Design review of a nanobody against an HTH hxlR-type domain-containing protein

The starting design was a 118-residue nanobody (VHH) that sat across the strands and neighbouring helices of its target, an HTH hxlR-type domain-containing protein. All structures and binding outcomes described here were computed, and none was measured.

Target sequence: MEKVKTESFVLCPKFEKSFSILGKKWNGLIIDVLLERGPQRFGELKEKIPMLSDRVLVERLKELEAEGIITKAVRCGEGNRLEYFLTEKGEDLQLAMEQIQHWAEKWVKDEECS

Starting nanobody: QVKLEESGGGLVQAGGSLRLSCAASGSGIKLNAMGWFRQAPGKEREFVADITMHRGLTYYADSVKGRFTIYRDNYKNTVYLQMNSLKPEDTAVYYCNAISLDTGQAYWGQGTQVTVSS

This is the structural model for those sequences.
């Protein structure tokens, strides 16, 4: 049974905005891959998140770029090798993501992951 | 406009070490990342290592993990690649790369030759 708190609570608009981004399943996973592996091409992200459809990945990358969390560049001189990078804003999610991972290691059981 | 200047290449025997340097200059530059790519004759340019300018996060190609270390000086805009346990397969022209903070535009150096002999 959940206890009711009596004082006025105002949901922080900045925190609400943050979860409108991070609360989408694929956004957190995309950010985590970029934190762990660095710059990635579209296909490399697909390989690391295999249940994610091409259409959804396109939409989430556009959203993350619009939010200033990632950017893109052509680095290999080939013109076709567009890579996605974390911005400074995206990099600052590192500590938050580490805390979520710590929480998951402590509380999420292996049998829940199948 | 960003200008990148590499140095530190040369000839070394297998098992040896070299340290490459890359200094970035240019009015008003703000960089997201700097790193190294390499290109052997007849091959595509390939990623070697990156370091981010904000938090100093580092990333390596699998072929160089444990042998190469990228780092930057405390005053920034100069990055180094320490290359240990060099193999003949590491022979290539090494290019410094930088990514602008605002636009994601890539900048490239002129390259420095690294040759590893048996």
């Amino acid at each position: 049974m959940e206890k009711v708190k009596t004082e006025s609570f105002v949901l922080c608009p900045k925190f609400e905005k943050s979860f409108s981004i991070l609360g989408k399943k694929w956004n957190g996973l995309i950010i985590d891959v970029l934190l762990e592996r660095g710059p990635q091409r579209f296909g490399e992200l697909k390989e690391k998140i295999p249940m994610l459809s091409d259409r959804v990945l396109v939409e989430r990358l556009k959203e993350l770029e619009a939010e200033g969390i990632i950017t893109k560049a052509v680095r290999c001189g080939e013109g076709n090798r567009l890579e996605y990078f974390l911005t400074e804003k995206g990099e600052d999610l590192q500590l938050a993501m580490e805390q979520i991972q710590h929480w998951a290691e402590k509380w999420v059981k292996d049998e829940e992951c199948s | 406009q960003v200008k990148l200047e590499e140095s530190g290449g040369g000839l070394v025997q297998a098992g040896g070490s070299l340290r490459l340097s890359c200094a970035a200059s240019g009015s008003g530059i703000k960089l997201n990342a700097m790193g190294w790519f390499r290109q052997a004759p007849g091959k595509e340019r390939e990623f070697v290592a990156d370091i981010t300018m904000h938090r100093g996060l580092t990333y390596y190609a699998d072929s160089v993990k444990g042998r190469f270390t990228i780092y930057r000086d405390n005053y920034k805009n100069t990055v180094y690649l320490q290359m240990n346990s060099l193999k003949p397969e590491d022979t290539a022209v090494y290019y410094c790369n930088a990514i602008s903070l605002d636009t994601g535009q890539a900048y490239w150096g002129q390259g420095t030759q690294v040759t590893v002999s048996s």

Residues are numbered sequentially along each chain, without an antibody numbering scheme. The binder's CDR2 reached from the target's L35–G38 segment to an acidic helix bearing E88, E91 and D92, while CDR3 lay over target strand residues A73 and F85. Target R75 projected from a loop into a cluster of binder side chains: F37, D50, N97, I99, A106 and W108. Every replacement was made in the binder, on the best design at that point, called the parent sequence.

1. D50T replaced the CDR2 aspartate that formed a salt bridge with target R75. The design ranked worse than the parent sequence. T50 only grazed target P39, and binder N97 lost its hydrogen bond to target R75. The carboxylate probably both balanced the arginine's charge and held it in place for its other partners.

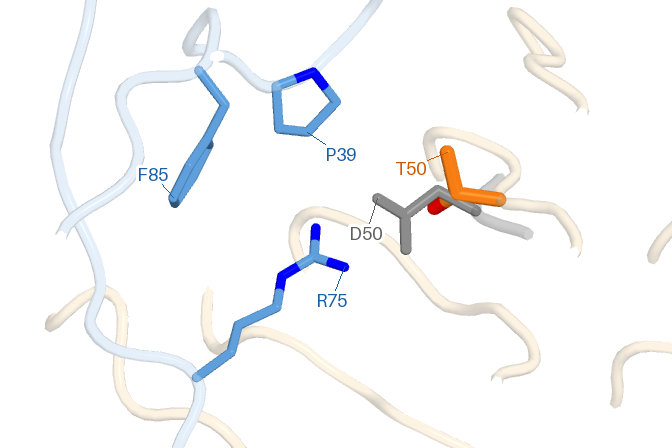
D50T is shown beside target P39, R75 and F85, with the old side chain in gray, the new one in orange and target residues in blue. Each close-up shows one of several predicted models, with close polar atoms joined by dashes; some don't hold up in repeat predictions, and the text doesn't count them.

2. I99Q put a polar amide in CDR3, where isoleucine had rested against target A73, R75 and F85. The predicted loss was large. No reliable pose emerged, so the glutamine's contacts were unknown. A plausible explanation was that this patch needed a compact hydrophobic partner and offered little to repay stripping water from an amide.

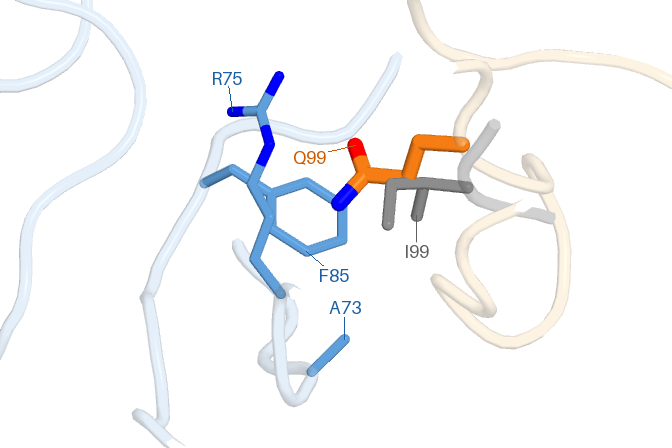
The site of I99Q is shown with target A73, R75 and F85.

3. Y59I exchanged a CDR2 tyrosine that lay along target L35, E36, R37 and G38 and hydrogen-bonded to the L35 backbone. This design was predicted to bind far more weakly, and it could not be placed on the target with confidence. The shorter, branched isoleucine may have been unable to cover the end of the helix as a flat ring did.

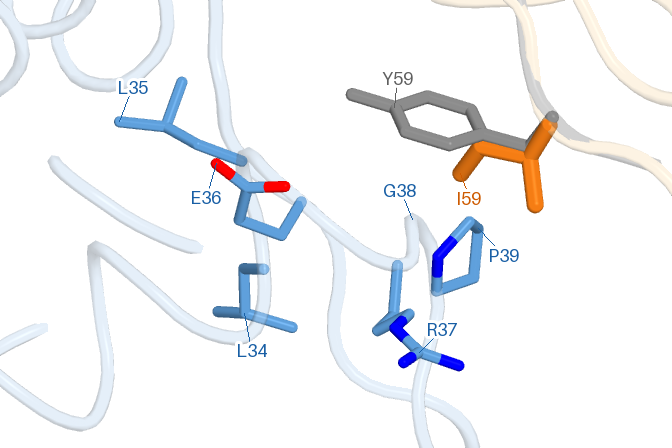
Y59I is overlaid on the parent's pose beside target residues L34 to P39.

4. T52Y and Y59F were made together in CDR2. T52 had touched and hydrogen-bonded to target E91, while Y59 had covered target L35–G38 and bonded to the L35 backbone. The pair brought a predicted gain and became part of the parent sequence. Y52 lay against target P39, F85, L86 and E91 and hydrogen-bonded to the L86 backbone, and F59 kept the tyrosine's packing without its hydrogen bond. Binder A33 also met target F85, while binder L57 left target E91. The broader reach of Y52 was a likely contributor, although this design did not separate the two replacements.

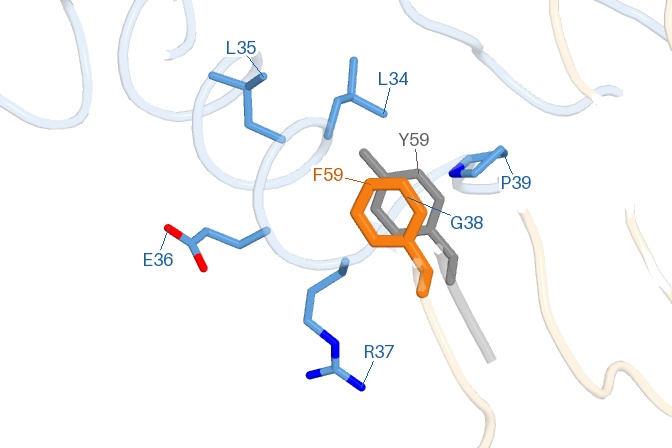
Y59F, one of the paired replacements, is shown beside target residues L34 to P39.

5. D50K reversed the charge of the aspartate that touched target P39 and paired with target R75. The design ranked far worse and gave no trustworthy pose. A lysine here would have removed the salt bridge and set a positive charge beside the arginine, which could explain a heavier penalty than neutral threonine had incurred.

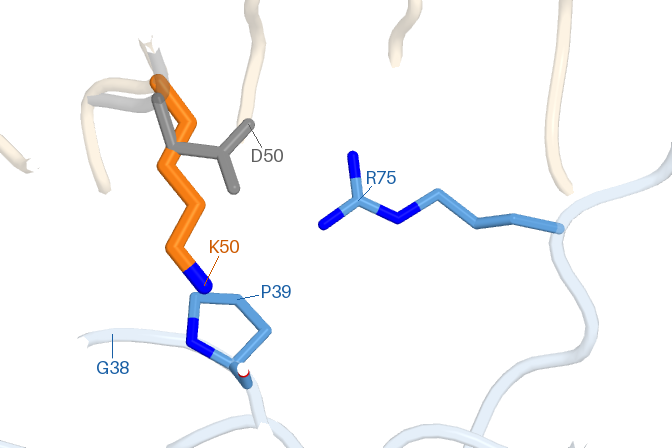
D50K is overlaid on the parent's pose near target G38, P39 and R75.

6. Y52N substituted a small amide for the ring that contacted target P39, F85, L86 and E91 and bonded to the L86 backbone. It was predicted to be very harmful. N52 touched and hydrogen-bonded to target E91 alone, much as the original threonine had, and binder A33 came away from target F85. Since F59 was still present, the result showed how much the parent sequence depended on Y52, probably for its reach across the strand.

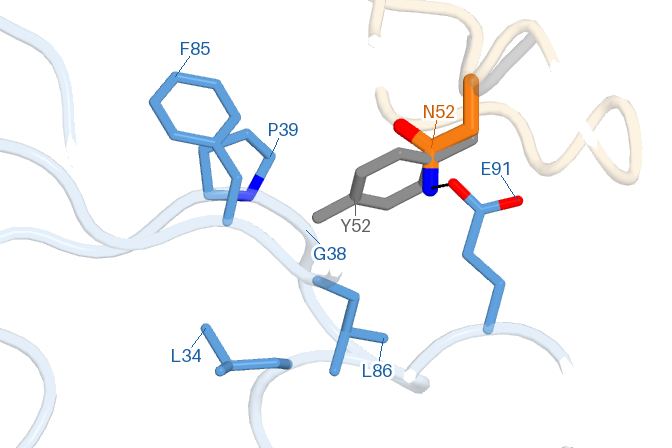
Y52N is shown among target residues including P39, F85, L86 and E91.

7. N32L changed a CDR1 asparagine that hydrogen-bonded to the backbone of target L86. The design was predicted to bind more tightly, and L32 was carried forward. The leucine gave up the hydrogen bond and settled against target F85 and T87. With binder Y52 already bonding to that same backbone residue, nonpolar cover beside the target's phenylalanine was apparently worth more than another polar contact.

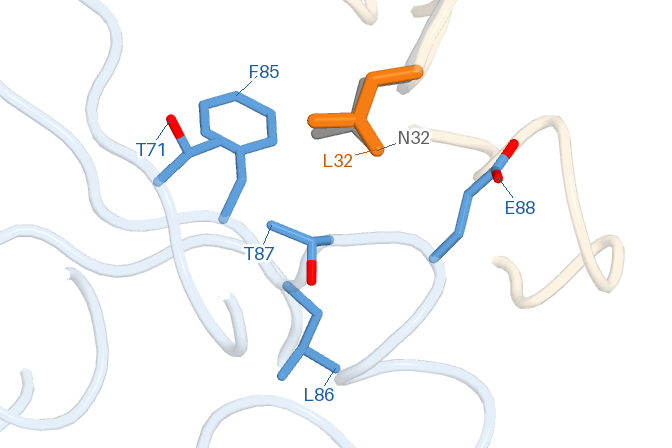
N32L is shown with target T71, F85, L86, T87 and E88.

8. G104N added a side chain to a CDR3 glycine that had only brushed target K72 and A73. The replacement was predicted to be helpful and joined the parent sequence. N104 leaned on target T71 and formed hydrogen bonds to it and to the backbone of target K72. The short amide seemed well suited to the polar groups of this strand, extending the interface where glycine had offered little.

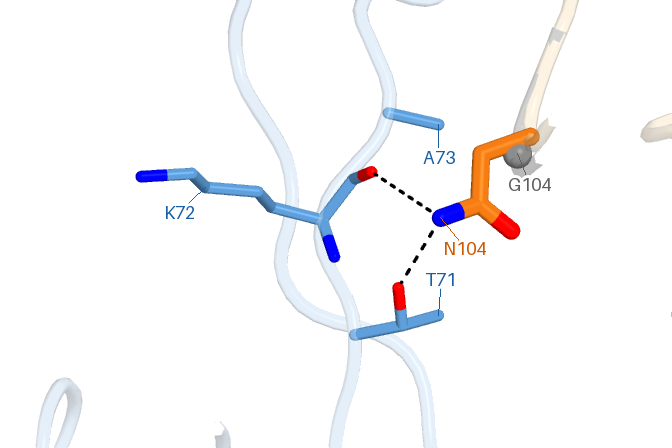
G104N is shown alongside target T71, K72 and A73.

9. H54E introduced an acid in CDR2, where histidine had contacted target E88 and E91 and hydrogen-bonded to target D92. A predicted loss followed. E54 sat against target E88, bringing like charges together, so repulsion from the acidic helix was the likely cause. Binder L32, R55 and L101 also lost their respective contacts with target T87, Q94 and E88, although binder A106 gained one with target R75.

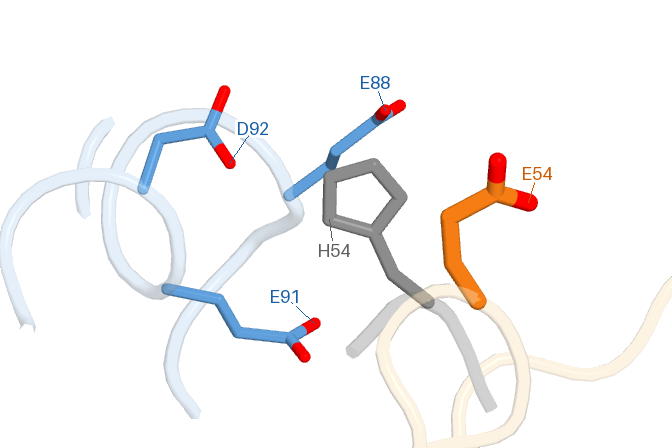
H54E is shown with target E88, E91 and D92.

10. R55P replaced a CDR2 arginine that lay over target E91 and D92, formed a salt bridge with the latter and hydrogen-bonded to target Q94. The design ranked far below the parent sequence, and its position on the target was uncertain. Besides removing the long side chain, proline restricts the backbone and lacks an amide hydrogen, so it may have distorted the loop carrying binder Y52 and H54.

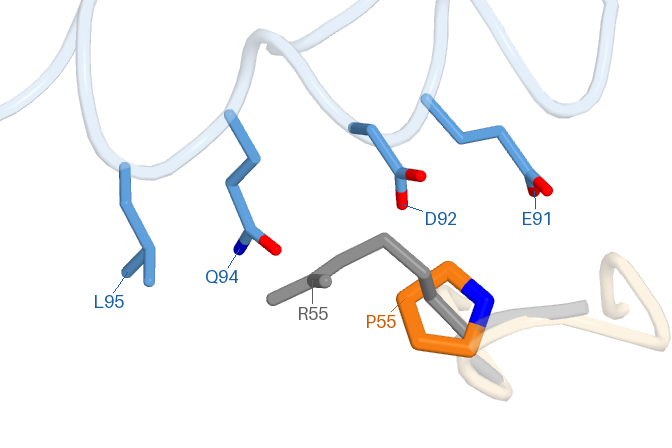
R55P is overlaid on the parent's pose near target E91, D92, Q94 and L95.

11. R55K kept the positive charge of the arginine that engaged target E91, D92 and Q94. It was predicted to be harmless, with no clear gain, and the parent sequence retained R55. K55 still rested on target E91 and D92, and its backbone hydrogen-bonded to E91, but the salt bridge and the bond to target Q94 were gone. Those polar contacts either mattered little or were offset by the backbone bond.

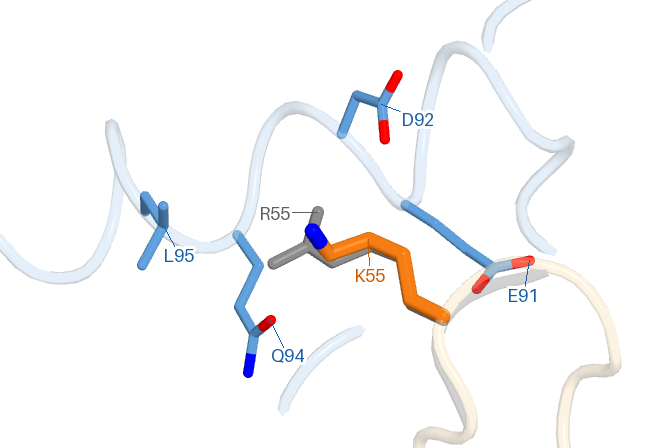
R55K is shown with target E91, D92, Q94 and L95.

12. F59T put a small polar residue in place of the ring spanning target L35–G38. Binding was predicted to be weaker. T59 reached only target R37 and G38. Binder L57 picked up contacts with target L35 and E91, but binder Y52, R55 and N97 lost interactions with target F85, Q94 and R75, respectively. As with isoleucine, the missing ring was the likely problem. The contacts did not explain why threonine cost less, and the two were tried in different parent sequences.

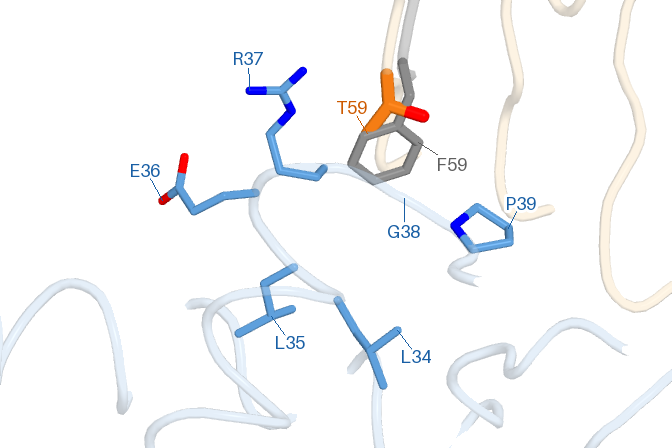
F59T is shown beside target residues L34 to P39.

13. R55L removed the charge from the side chain that paired with target D92 and also contacted target E91 and Q94. The ranking was essentially unchanged, and R55 stayed. L55 touched target E91 and bonded to it through its own backbone. Tolerance of a neutral leucine suggested that the salt bridge was dispensable, and it supported the idea that proline had acted through the backbone.

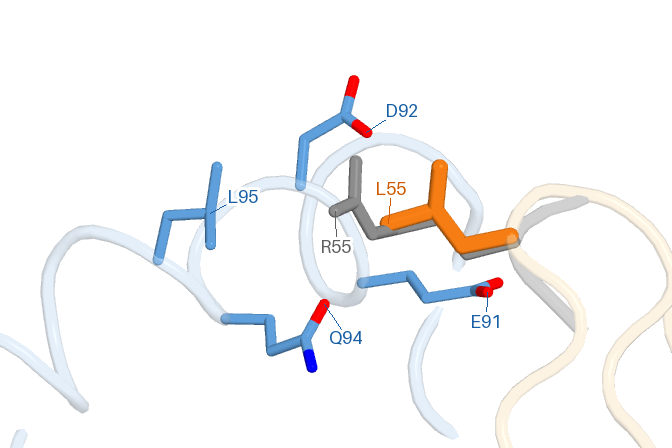
R55L is shown with target E91, D92, Q94 and L95.

14. Y52I placed a branched aliphatic residue where tyrosine had met target F85, L86 and E91 and bonded to the L86 backbone. The result was a large predicted loss. I52 contacted target P39 and E91 but missed F85 and L86, and binder L32 and N104 no longer nestled against target T87 and T71, respectively. Hydrophobicity alone thus seemed insufficient, since isoleucine, like asparagine, lacked the long ring that delivered a hydroxyl to the target backbone.

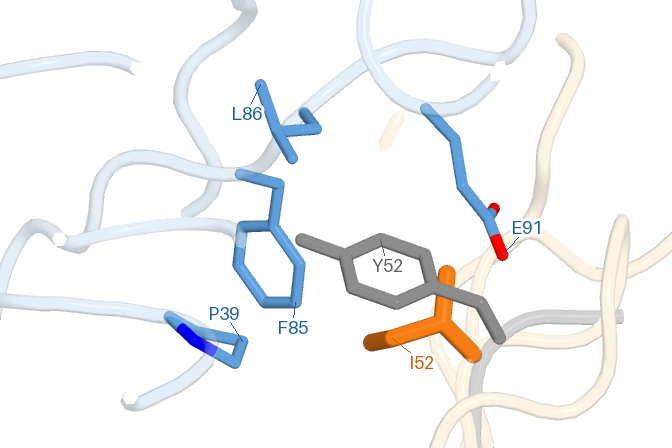
Y52I is shown with target P39, F85, L86 and E91.

15. H54R offered a long, positive side chain in place of the histidine that sat on target E88 and E91 and bonded to target D92. The design ranked worse. R54 formed salt bridges with target E88 and D92, lay against E88 and hydrogen-bonded to its backbone, but it no longer touched target E91. These attractive-looking contacts did not readily explain the loss. Since glutamate had also ranked worse, the compact shape of histidine may have mattered more than charge.

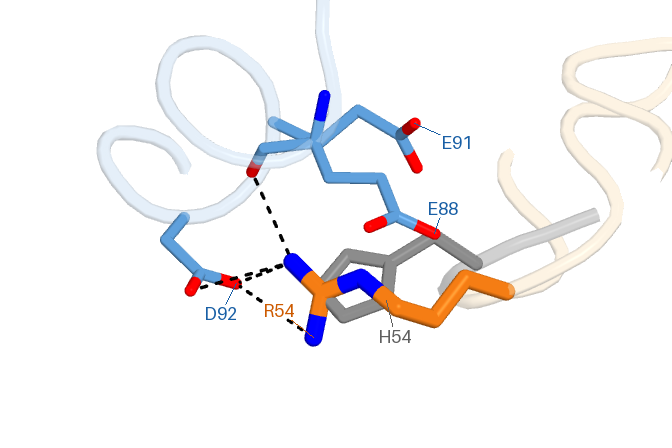
H54R is shown with target E88, E91 and D92.

16. R55Y brought an aromatic ring to the position where arginine met target E91, D92 and Q94. The replacement was predicted to be harmful. Y55 spread over target E88, E91 and D92 and made a backbone hydrogen bond to E91. However, binder H54 lost its contacts with target E91 and D92, and binder L32 lost target T87. The rigid ring probably disturbed the neighbouring histidine in a way that lysine and leucine had not.

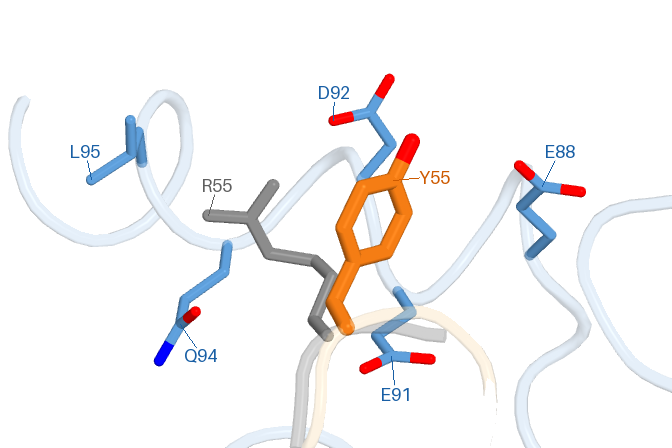
R55Y is shown with target E88, E91, D92, Q94 and L95.

17. Y52R and H54S together replaced the tyrosine engaging target F85, L86 and E91 and the histidine engaging target E88, E91 and D92. The design was predicted to bind much more weakly. R52 touched target P39, F85 and E91 without bonding to the L86 backbone, while S54 touched target E88 and hydrogen-bonded to E91. Binder L32, A33 and L101 lost contact with target T87, F85 and E88, respectively, and binder A106 met target R75. The loss fitted the earlier removals of Y52, but neither replacement could be blamed alone.

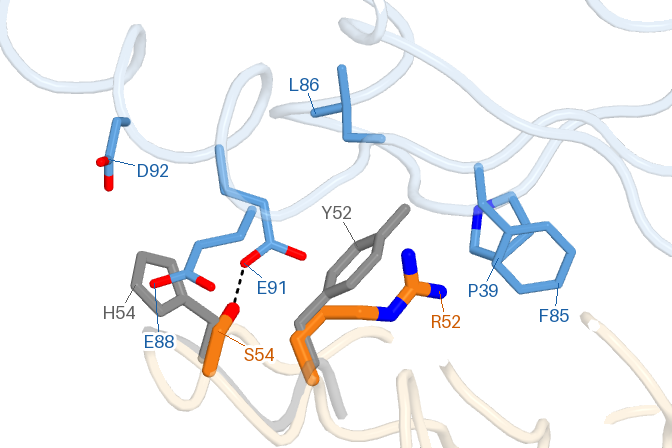
Y52R and H54S are shown with target P39, F85, L86, E88, E91 and D92.

The best overall was design 8, which carried N32L, T52Y, Y59F and G104N. It ranked far better than the starting nanobody, and its interface was predicted with confidence.

Final nanobody: QVKLEESGGGLVQAGGSLRLSCAASGSGIKLLAMGWFRQAPGKEREFVADIYMHRGLTFYADSVKGRFTIYRDNYKNTVYLQMNSLKPEDTAVYYCNAISLDTNQAYWGQGTQVTVSS

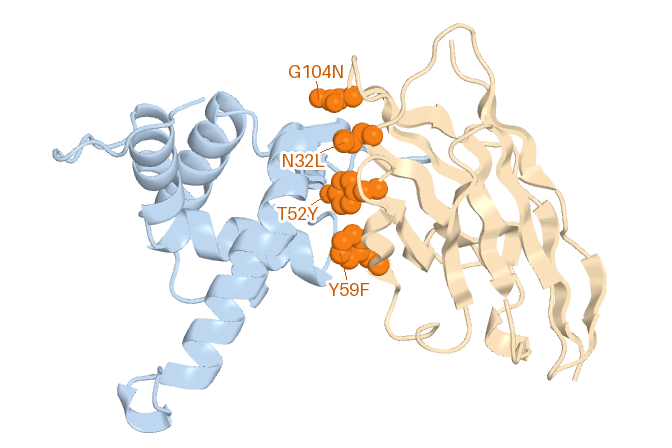
The whole final complex is shown with the target in pale blue, the binder in pale orange and the side chains that differ from the start as orange spheres.

The predictions favored a binder that covered target F85 with nonpolar groups, supplied by L32, A33, Y52 and I99. Binder position 52 did best as tyrosine, which combined this packing with a hydrogen bond to the target's L86 backbone. Around that centre, the preferred binder residues were aspartate at 50 to pair with target R75, an aromatic ring at 59 over target L35–G38, histidine at 54 against the acidic helix, and asparagine at 104 to bond with target T71 and K72. Binder position 55 was more permissive, with arginine, lysine and leucine ranking alike.

The predictions argued against losing the binder's acid at 50, giving up its rings at 52 and 59, putting glutamine at 99, or placing proline or tyrosine at 55. They also disfavored both glutamate and arginine at 54, which suggested that on the target's acidic helix a side chain that fitted was worth more than added salt bridges.